The target is a fibronectin type-III domain-containing protein from Jejuia pallidilutea, possibly just one domain of it. Its site is a patch of strands and loops, approached here by an antibody Fv.

Target sequence: MIFEWEASEIAESYTVFVTNLVDGTSIQQDSNEDKIGIVLDRATPYAWYVVSKRGTVTAESETWKFYNSGPGVETHAPFPATINAPAMAASVNSGNVTLRWTGSDVDNDIASYDVYLGTNNNPDIHAADVTASALNVSVTSGTIYYWKIVTKDAVGNTSMSGIFQFRVL

Starting antibody: VH: EVQLVQSGAEVKKPGASVKVSCKASGYTFTDHAMSWVRQAPGQRLEWMGYIMIKTGHTKYNEKFTGRVTITRDTSASTAYMELSSLRSEDTAVYYCARDGEDDGGSTIGIFAYWGQGTLVTVSS VL: DIQMTQSPSSLSASVGDRVTITCRASQDTYQVLNWYQQKPGKAPKLLLYYDDELASGVPSRFSGSGSGTDYTLTISSLQPEDFATYFCQQPYSTPLTFGGGTKVEIK

Folding the sequences together gives this model.
Amino acid sequence: MIFEWEASEIAESYTVFVTNLVDGTSIQQDSNEDKIGIVLDRATPYAWYVVSKRGTVTAESETWKFYNSGPGVETHAPFPATINAPAMAASVNSGNVTLRWTGSDVDNDIASYDVYLGTNNNPDIHAADVTASALNVSVTSGTIYYWKIVTKDAVGNTSMSGIFQFRVL
Amino acid sequence: EVQLVQSGAEVKKPGASVKVSCKASGYTFTDHAMSWVRQAPGQRLEWMGYIMIKTGHTKYNEKFTGRVTITRDTSASTAYMELSSLRSEDTAVYYCARDGEDDGGSTIGIFAYWGQGTLVTVSS
Amino acid sequence: DIQMTQSPSSLSASVGDRVTITCRASQDTYQVLNWYQQKPGKAPKLLLYYDDELASGVPSRFSGSGSGTDYTLTISSLQPEDFATYFCQQPYSTPLTFGGGTKVEIK
Repeated sequence: MIFEWEASEIAESYTVFVTNLVDGTSIQQDSNEDKIGIVLDRATPYAWYVVSKRGTVTAESETWKFYNSGPGVETHAPFPATINAPAMAASVNSGNVTLRWTGSDVDNDIASYDVYLGTNNNPDIHAADVTASALNVSVTSGTIYYWKIVTKDAVGNTSMSGIFQFRVL
Repeated sequence: EVQLVQSGAEVKKPGASVKVSCKASGYTFTDHAMSWVRQAPGQRLEWMGYIMIKTGHTKYNEKFTGRVTITRDTSASTAYMELSSLRSEDTAVYYCARDGEDDGGSTIGIFAYWGQGTLVTVSS
Repeated sequence: DIQMTQSPSSLSASVGDRVTITCRASQDTYQVLNWYQQKPGKAPKLLLYYDDELASGVPSRFSGSGSGTDYTLTISSLQPEDFATYFCQQPYSTPLTFGGGTKVEIK
């Protein structure tokens, strides 16, 4: 897969970060050009972004998502859910918080979600096979929560959001 | 304007089958799942199942196990629901309802758009 | 399967009244609950989704609240066009299920 981005006139180099959205593994690669080739798994959704560098100054691009279909792909895993709320590292009031996300899929065949929520950075499953894209959960004051969404399509393909966190006041 | 237009009323005998059509317009047909929901006279709405229009995959309420078949014809922008082995308690208005609102993403269980309903009467 | 129980099954009210309708789920639905209005001979109309999200074109006199298993639809000032039957529906898990309805009649 060839990754290309708009060159920054002031950047001296770049680092490309690529995350496999099914298993959460990631690759980082340095480049002195505005492009790089990276070998990726077929039939797999990915997210990526670029950090441009000049000395100690860095700037991060937006995150792009794509599906690495390759020749002969017959089905597509869903894109990872977009986390809408709470925002990454947000502070929320104690009592209850509504988790909100948006699923997308090139096949438009998302069947359900598994919601992970916990107090460690590898959260356990909280609710399985949820058809809605929101969930109100109870939370404890003074606690940091971690959460993620696993999106499941009708044929059993899955994808994983990033792990998001929020602090309860 | 999103519209769902269903086929006309039907009268059937016990043991027969009925196939109700639902023609969609005003949106990209393959972008949303289609659900079927029925309402017997004076009774609550009952979800029967859905079809993922783009892929053809279905999920059914087990209450109708082995009797309901939901299909679609993407070239005609039309979904179908067939109910077999009809009984008198299957007398109801049958609705198609589009899953999800207009703002993207696959969403199941939010029914903003409904067909006009098709009365199916099962009598001896 | 998640059973939905509505109360009351019917009520009589006058134009301008504040009306409340309750819906109880057999298990927590985590505030993902929808409300529909249905008039005789017509298809249901979505009023609210995910408890308190107002559907497009629905007047602000309709509001939702609740948590856990207990949910309420409120009509703050009943209008002549609001005489109808109201249904809750859980979109939390399949099979999707509806309440038995609450008929709002003219007093």

HC and LC mark the antibody's heavy and light chain residues, numbered sequentially along each chain. The site includes an acidic target loop around Asp107 and Asp109, and a stretch from Asp129 to Val137. However believable they seem, all structures and binding effects here are computed, not measured. Each round mutates the template, the best design so far.

What does HC G105S, in CDR-H3, do in round 1?

Result: Predicted affinity is about the same. The glycine only grazes target Gly103, and serine brushes Thr102 as well without forming a firm contact. The starting design remains the template.

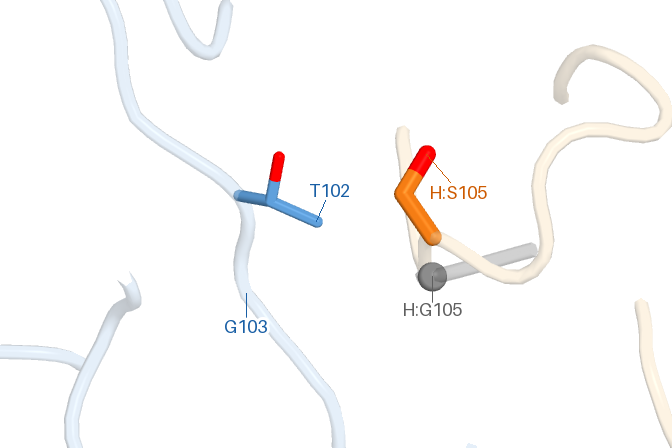
HC G105S beside target Thr102 and Gly103, with the old side chain gray, the new one orange and the target blue. Each close-up shows one of several predicted models, with close polar atoms joined by dashes; the text counts only contacts that most of the models share.

How does LC Y92F, in CDR-L3, fare?

Result: Predicted binding holds steady, and the template stays. Like tyrosine, phenylalanine rests against target Val130 and Leu135 and hydrogen-bonds to Thr131 through its backbone. The tyrosine hydroxyl therefore seems dispensable.

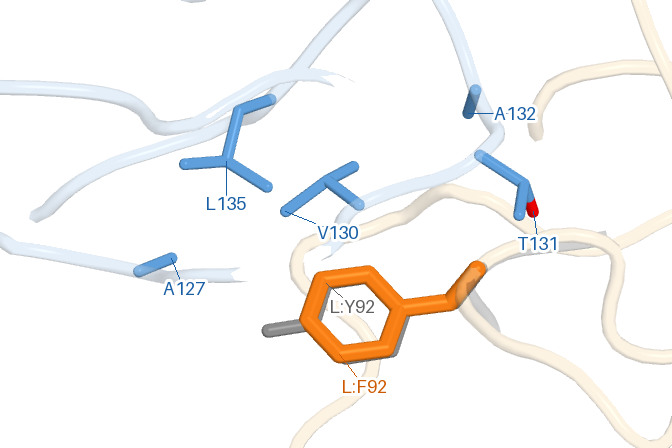
LC Y92F with target Val130, Thr131 and Leu135.

What happens with HC S106G, in CDR-H3?

Result: There is little change in predicted affinity, so the mutation is not kept. Serine's packing against target Ile110 gives way to a hydrogen bond from the glycine backbone to Tyr113, perhaps an even trade.

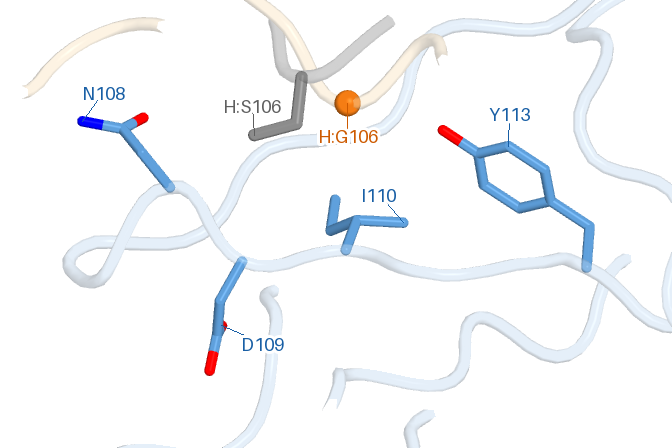
HC S106G near target Ile110 and Tyr113.

What comes of HC H32F + HC T55V + LC P91D?

Result: The combination is a comparable predicted binder and is set aside. HC position 32, in CDR-H1, makes no lasting target contact before or after. In CDR-H2, valine lies against target Asp107 and Asp109 just as the similarly shaped threonine does. In CDR-L3, aspartate loses proline's backbone hydrogen bond with target Ala132 but adds a side-chain bond to Thr131. Individual effects could be cancelling.

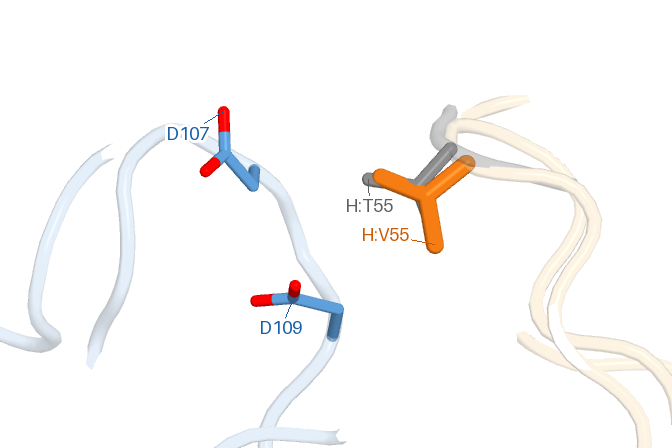
HC T55V with target Asp107 and Asp109.

How does HC S106N compare with the template?

Result: Predicted affinity stays level. Asparagine keeps serine's contact with target Ile110, packs against Asn108, and hydrogen-bonds to Gly103, Asp105 and Asn108. Polar groups must give up water to pair, which may be why the extra bonds bring no clear gain. Serine stays.

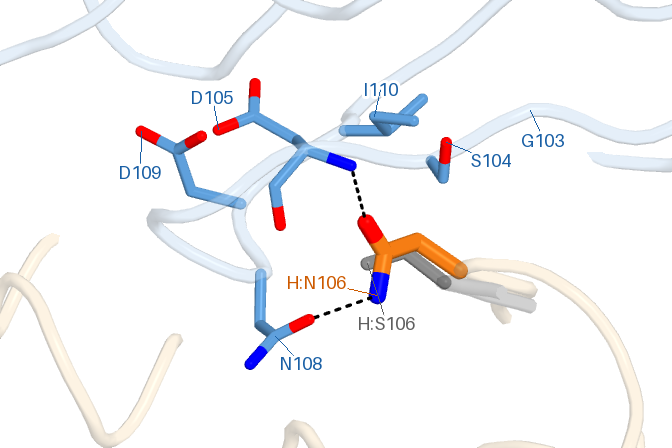
HC S106N among target Gly103, Asp105, Asn108 and Ile110.

What is the effect of HC G105T?

Result: Predicted binding is essentially unchanged, as is the template. Where glycine skims target Gly103, the bulkier threonine settles against Thr102. With serine also neutral, this looks like a tolerant position at the rim.

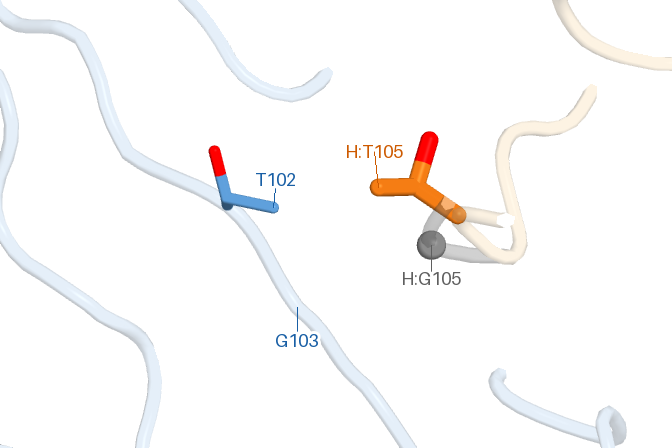
HC G105T next to target Thr102 and Gly103.

Where does LC P91E lead?

Result: It is predicted to weaken binding and is dropped. Glutamate retains the backbone hydrogen bond to target Thr131, but packs against Ala132 instead of bonding to its backbone. HC Thr55 also loses touch with target Asp107, although HC Met52 and LC Val32 gain packing. An unpaired charge beside alanine may be costly. The shorter aspartate, tolerated within round 4's combination, does find a partner in Thr131.

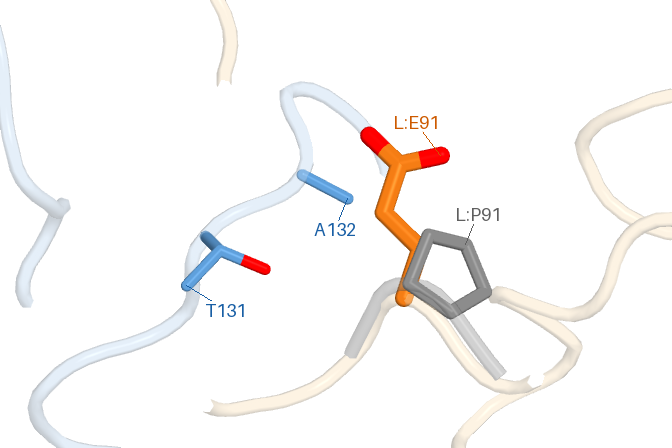
LC P91E with target Thr131 and Ala132.

What does HC D31L, in CDR-H1, bring?

Result: Predicted affinity hardly moves, and aspartate stays. Both side chains only skirt target Asn108, so the leucine probably has little to bury itself against. HC Met52 gains contact with target Ala111 and Ala154, to no evident benefit.

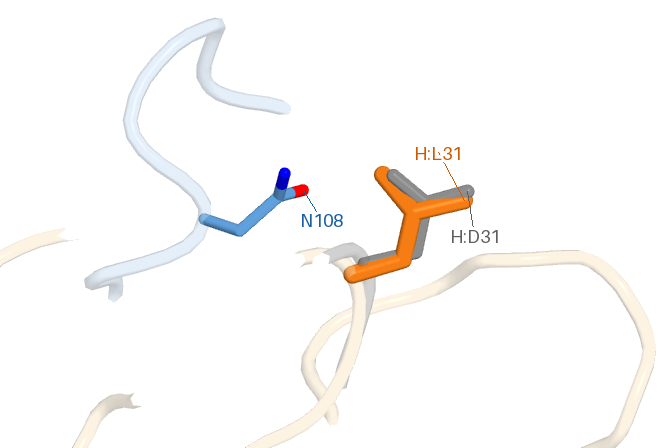
HC D31L near target Asn108.

How does round 9 go with LC S93G, in CDR-L3?

Result: The variant is a similar predicted binder and is not adopted. Serine and glycine alike make only glancing contact with target Asp129 and Thr131, suggesting that this side chain contributes little. Elsewhere, HC Met52 gains packing while HC Thr30 loses its backbone hydrogen bond to target Asn108.

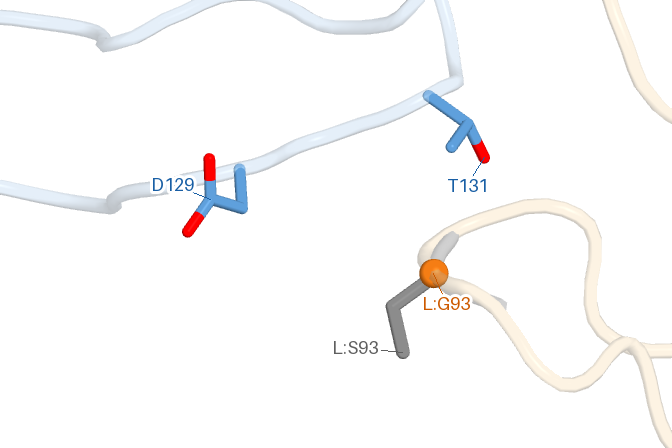
LC S93G beside target Asp129 and Thr131.

What follows from HC D102Y, in CDR-H3?

Result: Predicted affinity rises, and this design becomes the template. Neither aspartate nor tyrosine holds a steady contact with the target, so direct contacts do not explain the gain. Elsewhere, HC Ile108 now packs against target Thr131, and the backbone of LC Ser93 hydrogen-bonds to that same residue. The tyrosine may reshape its loop, or losing a negative charge may help near an acidic site.

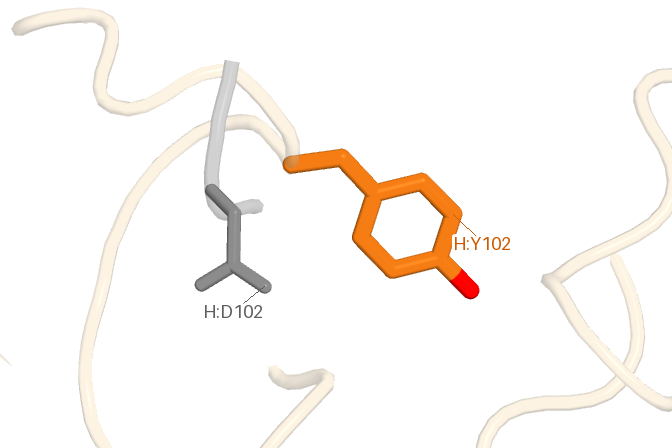
HC D102Y, with no target residue close enough to be drawn.

What do HC M52F + LC Q31S + LC Y92L do together?

Result: They are predicted to boost binding, and all three enter the template. In CDR-H2, methionine packs only against target Asp109, whereas phenylalanine also covers Ile110, Ala111 and Ala154. In CDR-L1, serine still touches target Asn136 but lacks glutamine's hydrogen bond. LC Leu92 gives up target Leu135 while keeping Val130 and the backbone bonds to Thr131. The ring's broad nonpolar contact is a plausible source of the gain, but no mutation here is tested alone.

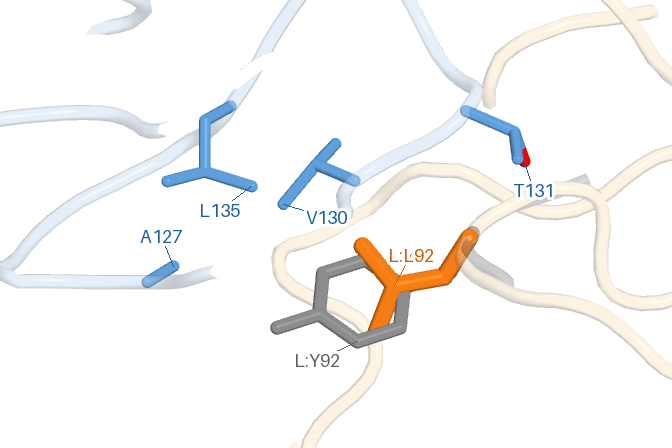
LC Y92L with target Val130, Thr131 and Leu135.

What is the outcome of HC F52M + HC S106P + LC T94L?

Result: This is a poorer predicted binder, so the template stands. Methionine retreats to target Asp109, giving up Ile110, Ala111 and Ala154. Proline, which has no backbone NH, loses the hydrogen bond that HC Ser106 makes with target Gly103 in this template, though it packs there and keeps Ile110 and Tyr113. In CDR-L3, leucine firms up threonine's faint contact with target Thr131. The decline fits a useful role for HC Phe52, but the other mutations could share responsibility.

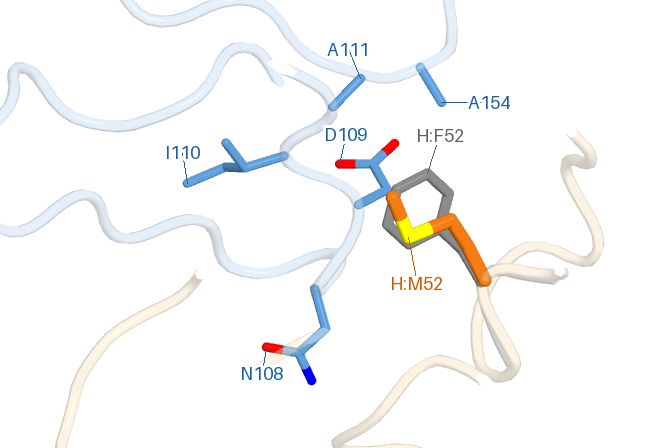
HC F52M with target Asp109, Ile110, Ala111 and Ala154.

How do HC Y50F + LC L92M + LC S93K fare?

Result: Predicted affinity falls sharply, and none is kept. In CDR-H2, phenylalanine loses tyrosine's marginal contact with target Ala111. Methionine preserves leucine's contacts with target Val130 and Thr131. Lysine, like serine, only brushes target Asp129 and Thr131, now with Ala128 too, and forms no salt bridge. These small shifts do not account for so large a drop, and the cause cannot be singled out.

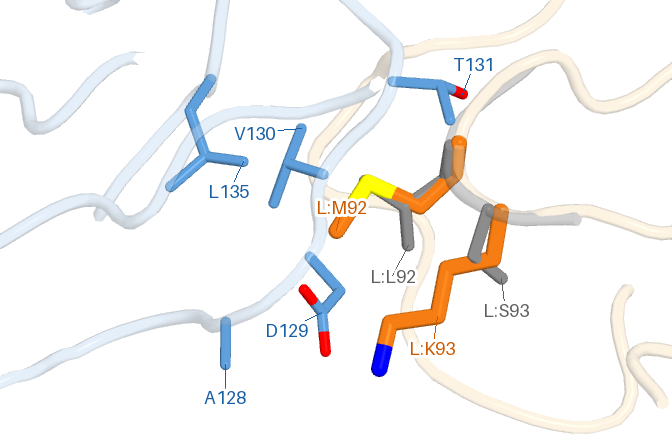
LC L92M + LC S93K along target Ala128 to Thr131 and Leu135.

What about HC T30A + LC P91V + LC L92A?

Result: Predicted binding is much as before, and the template is retained. HC position 30, in CDR-H1, just grazes target Asn108 either way. LC Val91 keeps its backbone bond to target Thr131 but loses the one with Ala132. LC Ala92 no longer reaches target Val130, yet stays paired with the Thr131 backbone. That pairing may matter more than the side chain at position 92.

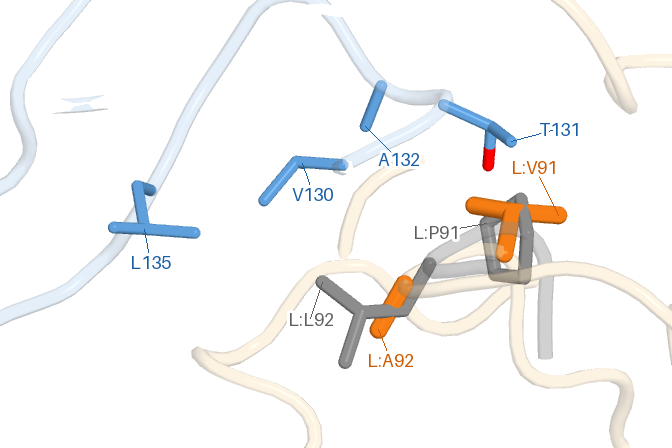
LC P91V + LC L92A near target Val130, Thr131 and Ala132.

What does LC P91F do in round 15?

Result: It is predicted to strengthen binding and joins the template. Phenylalanine keeps the backbone hydrogen bond to target Thr131 and packs against Ala132 in place of proline's backbone bond. Glutamate makes the same exchange with the opposite outcome in an earlier template, so a large uncharged ring may suit this spot better.

The effects also spread. LC Tyr30 gains target His126 and Val137, and HC Thr30 bonds to Asn108 again. Meanwhile, HC Ser106 and LC Ser31 lose packing, and LC Leu92 loses its backbone bond to the side chain of target Thr131.

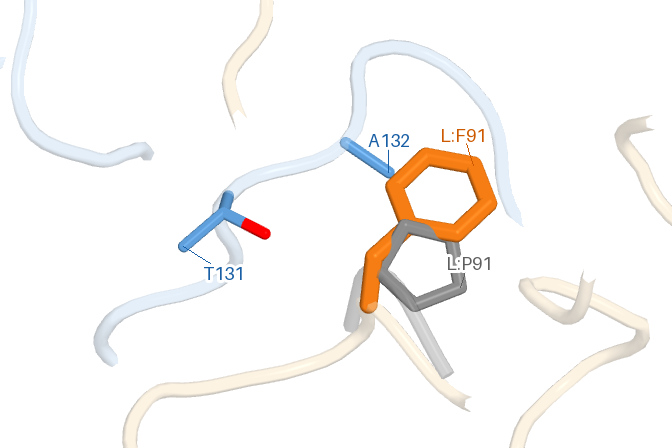
LC P91F with target Thr131 and Ala132.

What happens with LC Y30T, in CDR-L1?

Result: It is predicted to diminish binding greatly, so tyrosine stays. Threonine preserves the packing and backbone hydrogen bond with target Asn136 but cannot reach His126, Leu135 or Val137. HC Thr30 also loses its bond to target Asn108. The backbone link is apparently not enough without the ring's cover over this largely nonpolar surface.

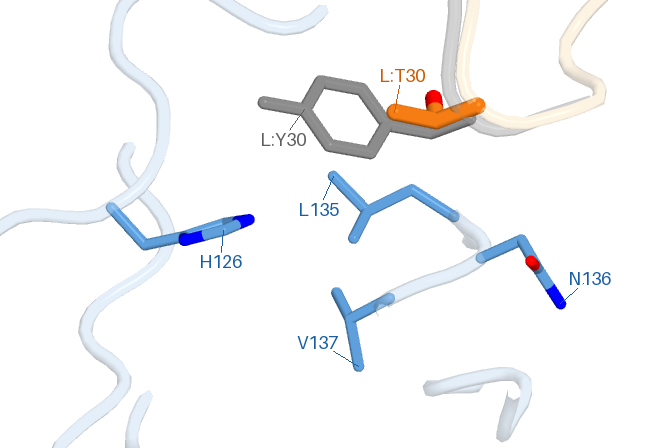
LC Y30T with target His126, Leu135, Asn136 and Val137.

The best design overall comes from round 15 and carries HC M52F + HC D102Y + LC Q31S + LC P91F + LC Y92L. It is a far better predicted binder than the start, and its interface is modelled with confidence.

Final antibody: VH: EVQLVQSGAEVKKPGASVKVSCKASGYTFTDHAMSWVRQAPGQRLEWMGYIFIKTGHTKYNEKFTGRVTITRDTSASTAYMELSSLRSEDTAVYYCARDGEYDGGSTIGIFAYWGQGTLVTVSS VL: DIQMTQSPSSLSASVGDRVTITCRASQDTYSVLNWYQQKPGKAPKLLLYYDDELASGVPSRFSGSGSGTDYTLTISSLQPEDFATYFCQQFLSTPLTFGGGTKVEIK

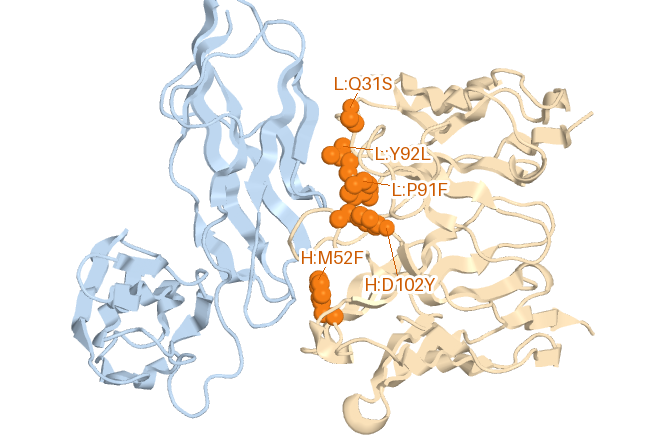
The whole final complex, with the target pale blue, the antibody pale orange and side chains that differ from the start as orange spheres.

For this target, the predictions favor aromatic rings on nonpolar patches, alongside backbone hydrogen bonds to target Thr131 and Asn136. The clearest cases are LC Tyr30 over target His126, Leu135 and Val137, and LC Phe91 against Ala132. HC Phe52 across target Asp109 to Ala111 and Ala154 is also favored, though only tested in combinations, while HC Tyr102 seems to help indirectly.

Other contacts are present in the final model but never tested by mutation. LC Glu53 forms a salt bridge with target Arg100, LC Tyr50 and HC Asp103 hydrogen-bond to Ser133, HC Lys54 bonds to the Val106 backbone, and HC His57 lies against Ala154 and Val155.

LC position 92 appears to accept several nonpolar side chains, and the substitutions tried alone at HC 31, 105 and 106 and LC 93 offer little. The predictions argue against shrinking LC Tyr30, placing glutamate at LC 91, or using the combinations from rounds 12 and 13.